The starting design was a helical minibinder of 94 residues, modelled with its first and third helices against a DUF3263 domain-containing protein from Gordonia.

The target: MSASESFSAAKPSELVRFALAWAPFEDPVEEIFVTFGISSSVFYERVLEVLTAGGVQLDVGRSAALVQHCRDRLRRKVFDDGRARSVA

The starting binder: SGVMTPEELREGIRELLMQIKMVIKVVEKLKRMARGGPKDLRERLERLLEELEEIDAAEGIDQKELERLDRERQKLFREVRKAIAEVPDEIAKQ

Here is the predicted structure of the unmutated complex.
């Protein structure tokens, strides 16, 4: 019913703040879905878009680290999916 | 919110059921991480899940009752989202 309201578009600063807070922990797949209503892959892609566009005030060192973090999370998913299909 | 078709109501219920099941898993994880995690949220979420399952099983769907349950869900989800935001900070502070 109100599922569409629960998944209103998140602000760029909210995406970045969440990514920073949870970065030291295991991939928060479920927490991302509960908070934003999207998959972790979509979440990290959106964080990368925000950081690349320069739309959030974040120092250069933290921004670069977060960019690499998001790419690492996305890369692992692609490798796991591709490796599983190739081996089978 | 206007009048929804039966198909829209069924799809909405299924999406809510999936979300609530996911949120219950999150509450369990947060309780393990922070020890003092969210109080009574799991029980309230399980009751909500049961009520939605009953509506999903019914031949006709009462849209007003579904909307009431969805408002309760929104309130519970806000409590869970607050916990999600707070737990990493609580752990870092320790």

Helix 1 lay across target Trp22, Phe25, Glu30, Glu31, Phe33 and Val34. Helix 3 shared much of that surface and also reached target Phe18, Ala21 and Thr35. Every structure, and every verdict on whether binding rose, fell or held, was computed rather than measured. Each mutant was made from the best binder so far, the incumbent, and only winning substitutions were kept.

## Mutant 1

We begin with p.Glu15Phe/p.Asp70Asn/p.Pro88Gln. Binder Glu15, in helix 1, had no steady partner; in helix 3, Asp70 touched target Met1, and Pro88 rested against target Ala21, Trp22 and Phe25. The predicted loss was large. No reliable pose emerged; polar glutamine may have suited that aromatic patch poorly, but its effect was not isolated.

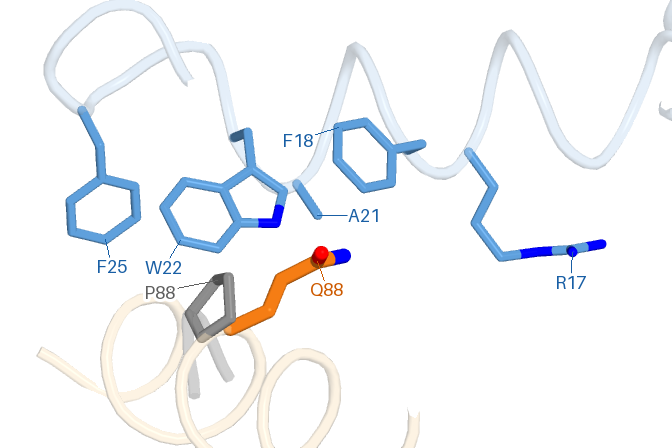
Here p.Pro88Gln is laid onto the earlier pose, old side chain gray and new orange, with target Ala21, Trp22, Phe25 and neighbors blue. These views use one predicted model apiece and draw its polar contacts as dashes; the text follows the consensus of the predictions, so the two can differ.

## Mutant 2

In helix 1, p.Val26Ala/p.Lys31Arg changed a valine lying against target Glu30 and Glu31 and a lysine without steady contact. The pair was predicted to be neutral. Alanine still reached both glutamates, suggesting that valine's extra bulk was dispensable.

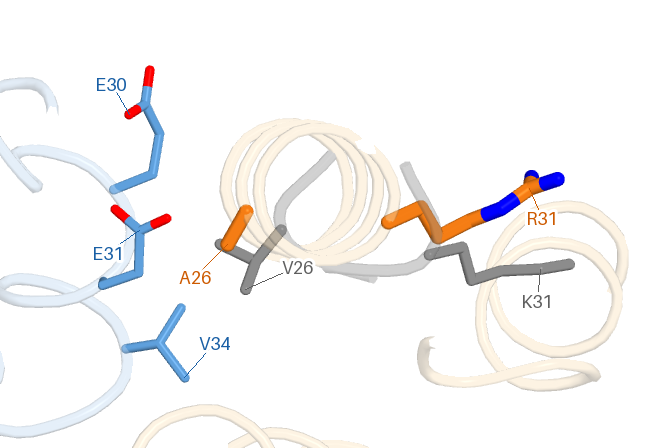
The p.Val26Ala/p.Lys31Arg sites appear with target Glu30, Glu31 and Val34.

## Mutant 3

Next, p.Val3Pro/p.Val23Ala/p.Pro88Arg altered a noncontacting loop valine, a helix 1 valine touching target Val34, and the proline on the aromatic patch. The calculation saw no clear difference. Binder Ala23 only grazed target Val34, which binder Phe77 and Val80 now met. Arg88 lay against target Ala21 and the like-charged Arg17, so gains and penalties may have cancelled.

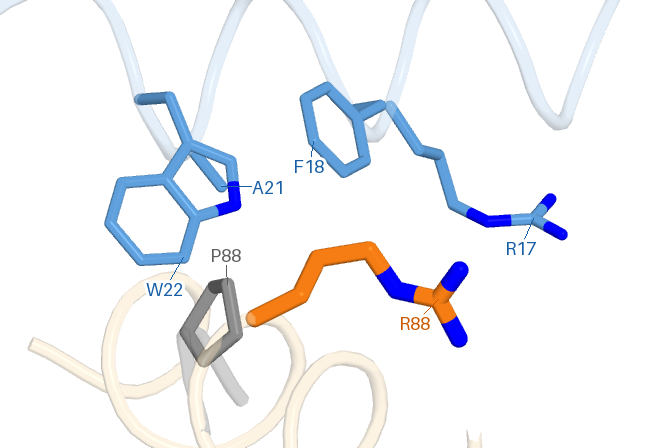
With the old binder laid onto the new pose, p.Pro88Arg appears beside target Arg17 and Ala21.

## Mutant 4

The set p.Val26Ala/p.Ile84Met/p.Pro88Met revisited two sites and added helix 3's Ile84, which nestled among target Phe18, Trp22, Glu31 and Val34, its backbone hydrogen-bonded to Trp22. It came out behind in the prediction. Met84 lost that bond and target Phe18, while Met88 gained target Arg17 and Phe18 but left Phe25. Flexible methionines perhaps fitted less snugly.

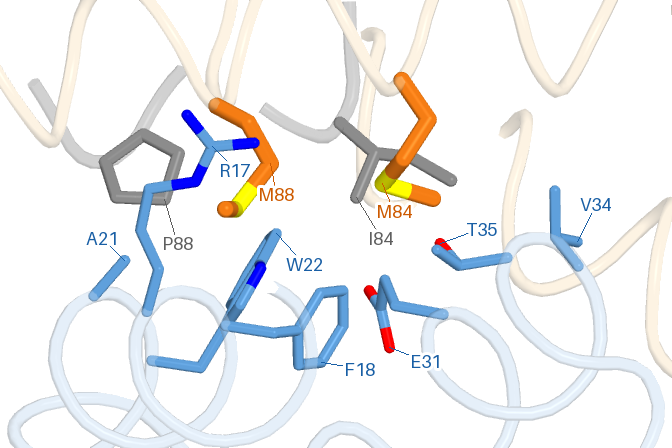
Target Phe18, Ala21, Trp22 and Val34 accompany p.Ile84Met/p.Pro88Met.

## Mutant 5

Alone, p.Val26Ala shortened the side chain facing target Glu30 and Glu31. Predicted binding was essentially unchanged. Alanine retained only target Glu30, which binder Lys25 and Lys29 now also engaged, possibly compensating.

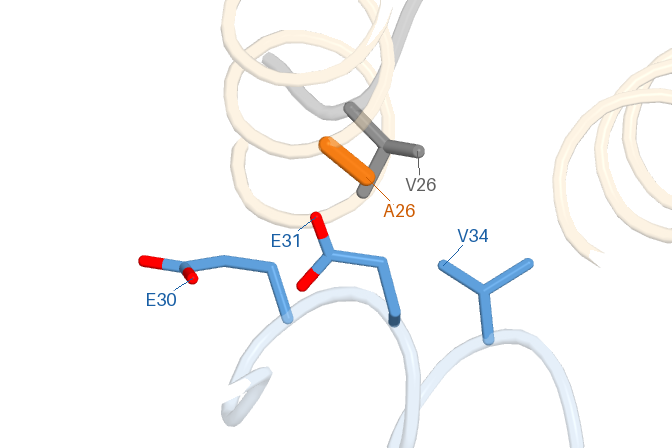
Here p.Val26Ala faces target Glu30, Glu31 and Val34.

## Mutant 6

With p.Ile84Asp, an acid replaced the isoleucine among target Phe18, Trp22, Glu31 and Val34. The calculation strongly disfavored it. No dependable pose was found, plausibly because burying a negative charge among hydrophobic groups, beside a glutamate, is costly.

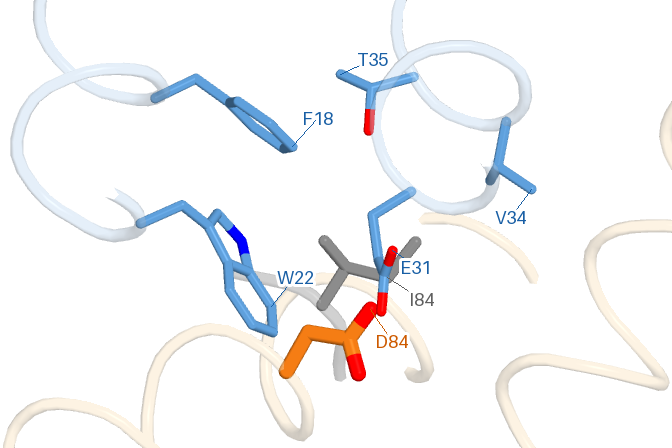
Target Phe18, Trp22, Glu31 and Val34 surround p.Ile84Asp.

## Mutant 7

In p.Glu15Trp/p.Lys29Asn/p.Arg73His, only helix 1's Lys29 had a steady partner beforehand, forming a salt bridge with target Glu31. This mutant was predicted to bind far worse. Binder Trp15 reached target Ala3, His73 stayed free, and Asn29 hydrogen-bonded to target Glu31. Losing the charge pair was a likely, though unisolated, cause.

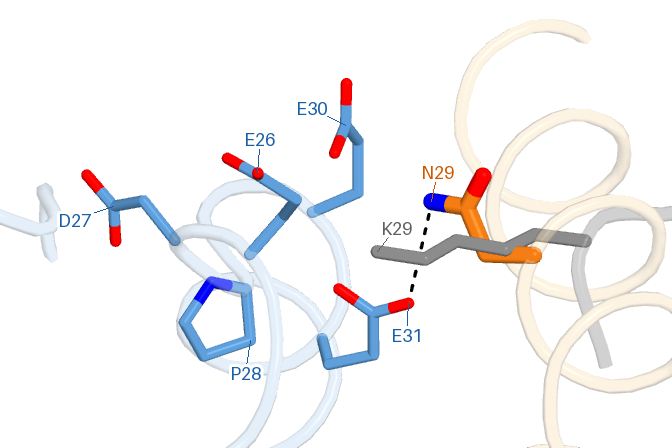
The p.Lys29Asn site appears with target Glu26, Asp27, Glu30 and Glu31.

## Mutant 8

In helix 3, p.Arg73Tyr/p.Ile84Val replaced the free arginine and trimmed the isoleucine beside target Trp22. A predicted loss followed. Tyr73 found no partner, and Val84 kept target Phe18 and Glu31 but lost Trp22 and Val34. Valine was probably too short to span the site.

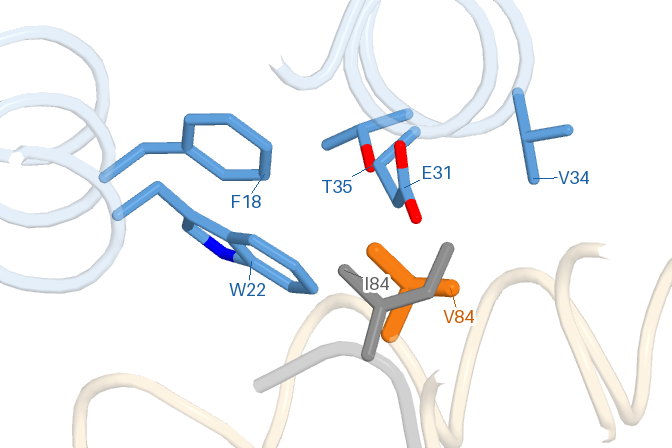
Here p.Ile84Val sits among target Phe18, Trp22, Glu31 and Val34.

## Mutant 9

Then p.Gln19Tyr/p.Arg73Tyr/p.Pro88Leu changed a helix 1 glutamine touching target Phe7, the free arginine, and the proline on the aromatic patch. The combination was predicted to be deleterious. Tyr19 met target Phe33, and Leu88 traded target Trp22 and Phe25 for Arg17 and Phe18. Binder Ile84 lost both aromatic partners, hinting that helix 3 sat less well.

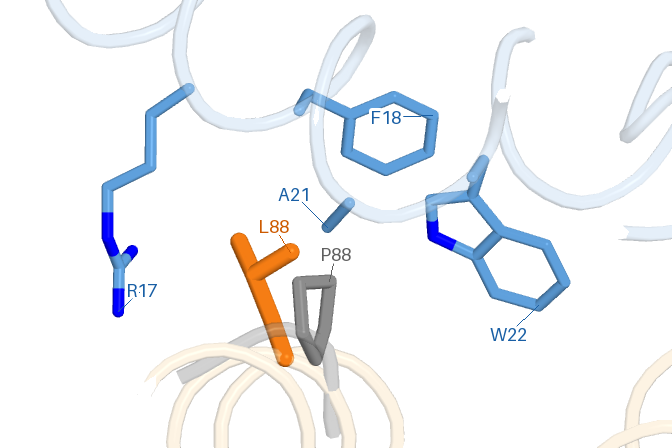
With the old binder laid onto the new pose, p.Pro88Leu appears near target Arg17, Phe18 and Ala21.

## Mutant 10

The substitution p.Leu30Glu replaced a helix 1 leucine leaning on target Trp22. It fell far behind in the prediction. No convincing pose remained; presumably a carboxylate could not replace nonpolar packing against the ring.

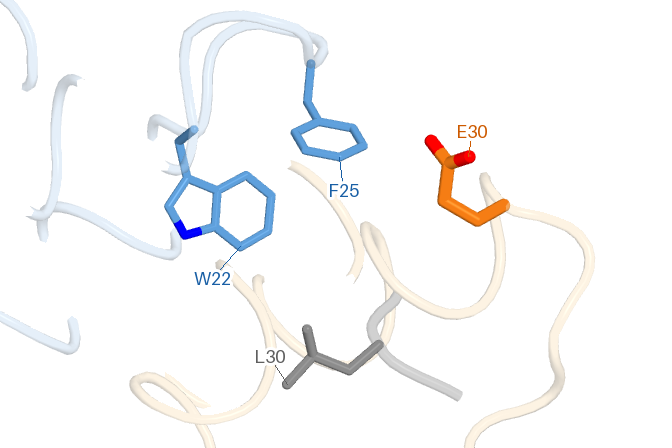
Laid onto the earlier pose, p.Leu30Glu faces target Trp22 and Phe25.

## Mutant 11

Helix 3 next carried p.Val80Ala/p.Arg81Glu. The valine had brushed target Val34, while the arginine hydrogen-bonded to that residue's backbone and touched target Thr35. The result was a large predicted loss, without a trustworthy pose. Glutamate cannot donate arginine's hydrogen bond, which may have mattered, though either substitution could have contributed.

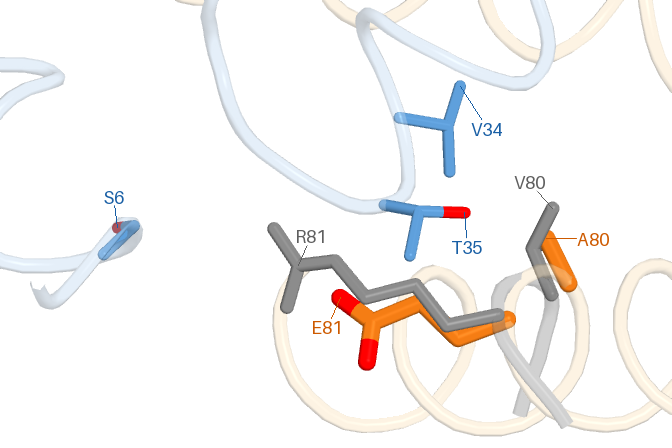
Target Ser6, Val34 and Thr35 are drawn with p.Val80Ala/p.Arg81Glu.

## Mutant 12

The pair p.Val3Pro/p.Val23Ala returned to the free loop valine and the valine on target Val34. It was favored by the calculation and became the incumbent. Ala23 scarcely reached target Val34, but binder Phe77 and Val80 settled against it, perhaps given room by the smaller residue. Mutant 3 differed only by Arg88, which had apparently erased this benefit.

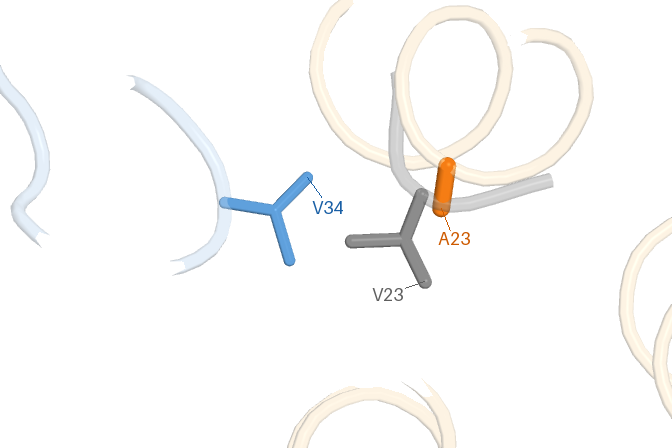
Here p.Val23Ala appears beside target Val34.

## Mutant 13

On this background, p.Lys29Asn/p.Pro88Tyr changed the lysine paired with target Glu31 and the proline against target Ala21 and Trp22. It was predicted to bind much worse. The pose shifted, Asn29 and Tyr88 hydrogen-bonded to target Glu31 and Arg17 respectively, and binder Ile84 lost its aromatic partners. The new bonds seemingly could not repay the lost salt bridge and packing.

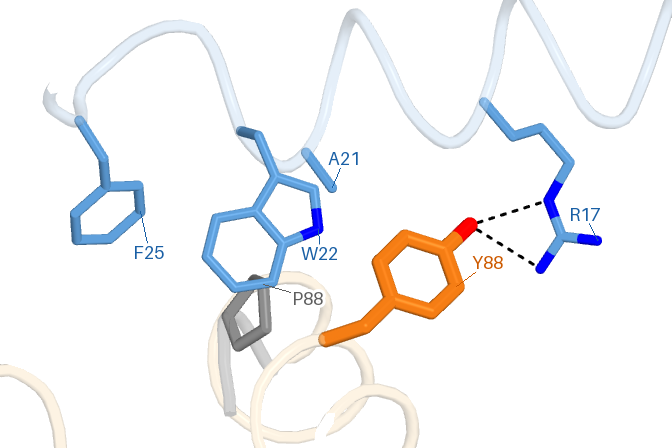
Target Arg17, Ala21, Trp22 and Phe25 accompany p.Pro88Tyr.

## Mutant 14

Again p.Val26Ala trimmed the valine against target Glu30 and Glu31. It brought a predicted gain and was kept. Alanine held both contacts, binder Lys29 added a hydrogen bond to target Asp27's backbone, and binder Glu15 reached target Met1. Neutral earlier, this substitution may have allowed a closer fit once position 23 was also small.

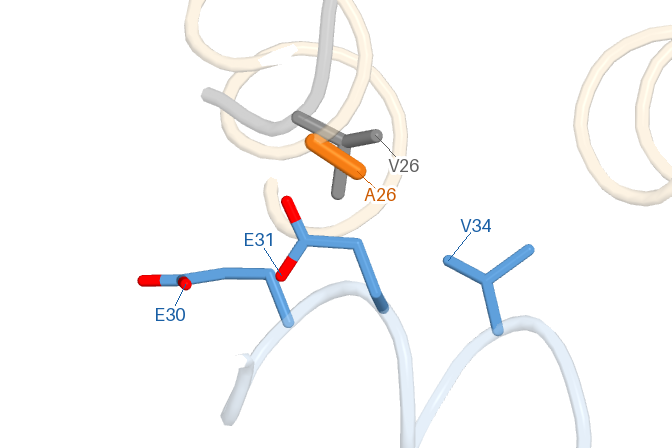
The p.Val26Ala site is shown with target Glu30, Glu31 and Val34.

## Mutant 15

The trio p.Arg10Glu/p.Ala58Val/p.Ala83Val affected helix 1, a loop and helix 3, at sites without steady target contact. It came out ahead in the prediction, and all three were carried forward. The new residues had no steady partners either, so contacts did not explain the gain.

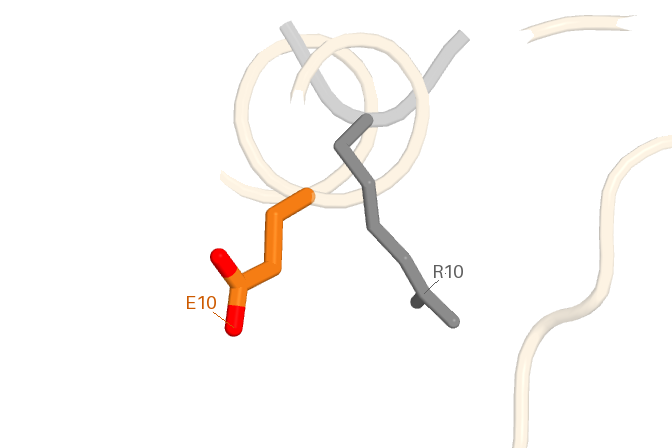
Here p.Arg10Glu has no target residue close enough to draw.

## Mutant 16

With p.Ala23Trp, tryptophan replaced the alanine grazing target Val34. This was predicted to be strongly deleterious. Tryptophan hardly touched that valine, while binder Met18 and Gln19 lost target Phe33, and binder Ala26 lost target Glu30. Its bulk probably pushed helix 1 away.

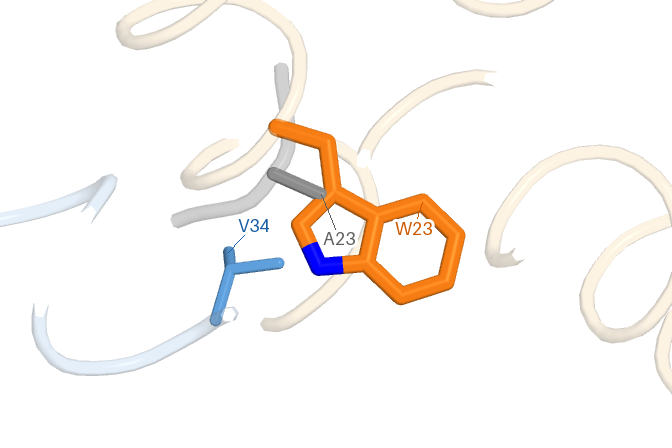
Target Val34 is drawn beside p.Ala23Trp.

## Mutant 17

In p.Ala26Leu/p.Phe77Ile, the alanine had touched target Glu30 and Glu31, and the helix 3 phenylalanine target Val34. The calculation heavily disfavored the pair. Leu26 additionally reached target Val34, Ile77 only skimmed it, and helix 1 lost contacts with target Phe33 and Glu30. Crowding at one site, thinner packing at the other, or both could have been responsible.

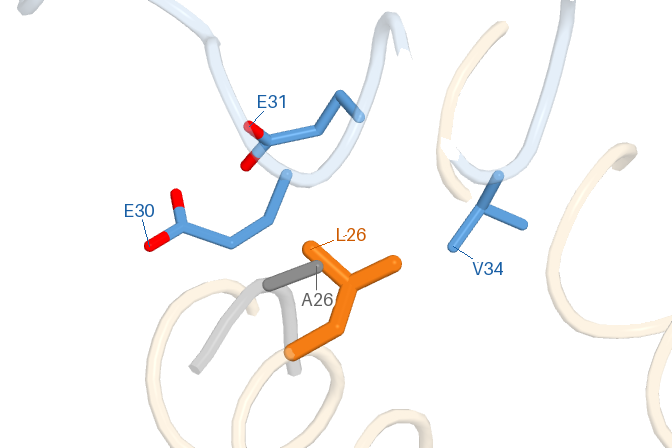
Here p.Ala26Leu faces target Glu30, Glu31 and Val34.

## What the target wanted

The best design was mutant 15, predicted to bind far better than the start: SGPMTPEELEEGIRELLMQIKMAIKAVEKLKRMARGGPKDLRERLERLLEELEEIDAVEGIDQKELERLDRERQKLFREVRKVIAEVPDEIAKQ

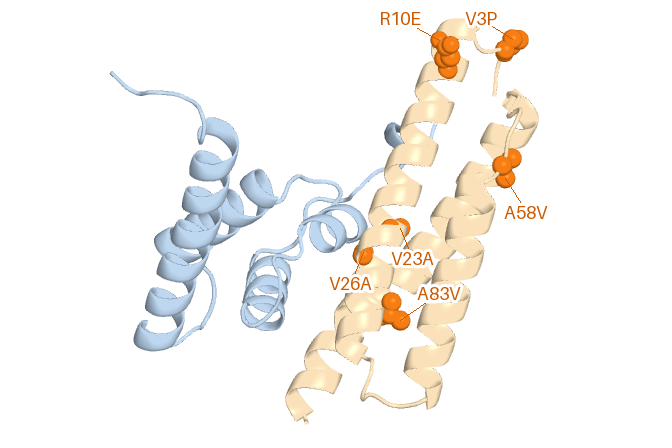
The final complex shows the target pale blue, the binder pale orange, and side chains differing from the start as orange spheres.

It carried p.Val3Pro/p.Arg10Glu/p.Val23Ala/p.Val26Ala/p.Ala58Val/p.Ala83Val.

The predictions favored nonpolar binder residues over target Phe18, Trp22 and Phe25: Ile84 and Leu30, with compact Pro88 alongside. They favored positive Lys29 at target Glu30 and Glu31, and the hydrogen-bond donor Arg81 at target Val34's backbone, although both were tested only in combinations. They also preferred small side chains at binder positions 23 and 26, with Phe77 and Val80 covering target Val34.

What they disfavored was an acid at binder position 30 or 84, tryptophan at 23, and combinations that enlarged 26 or loosened Ile84's hold on the target's aromatic rings.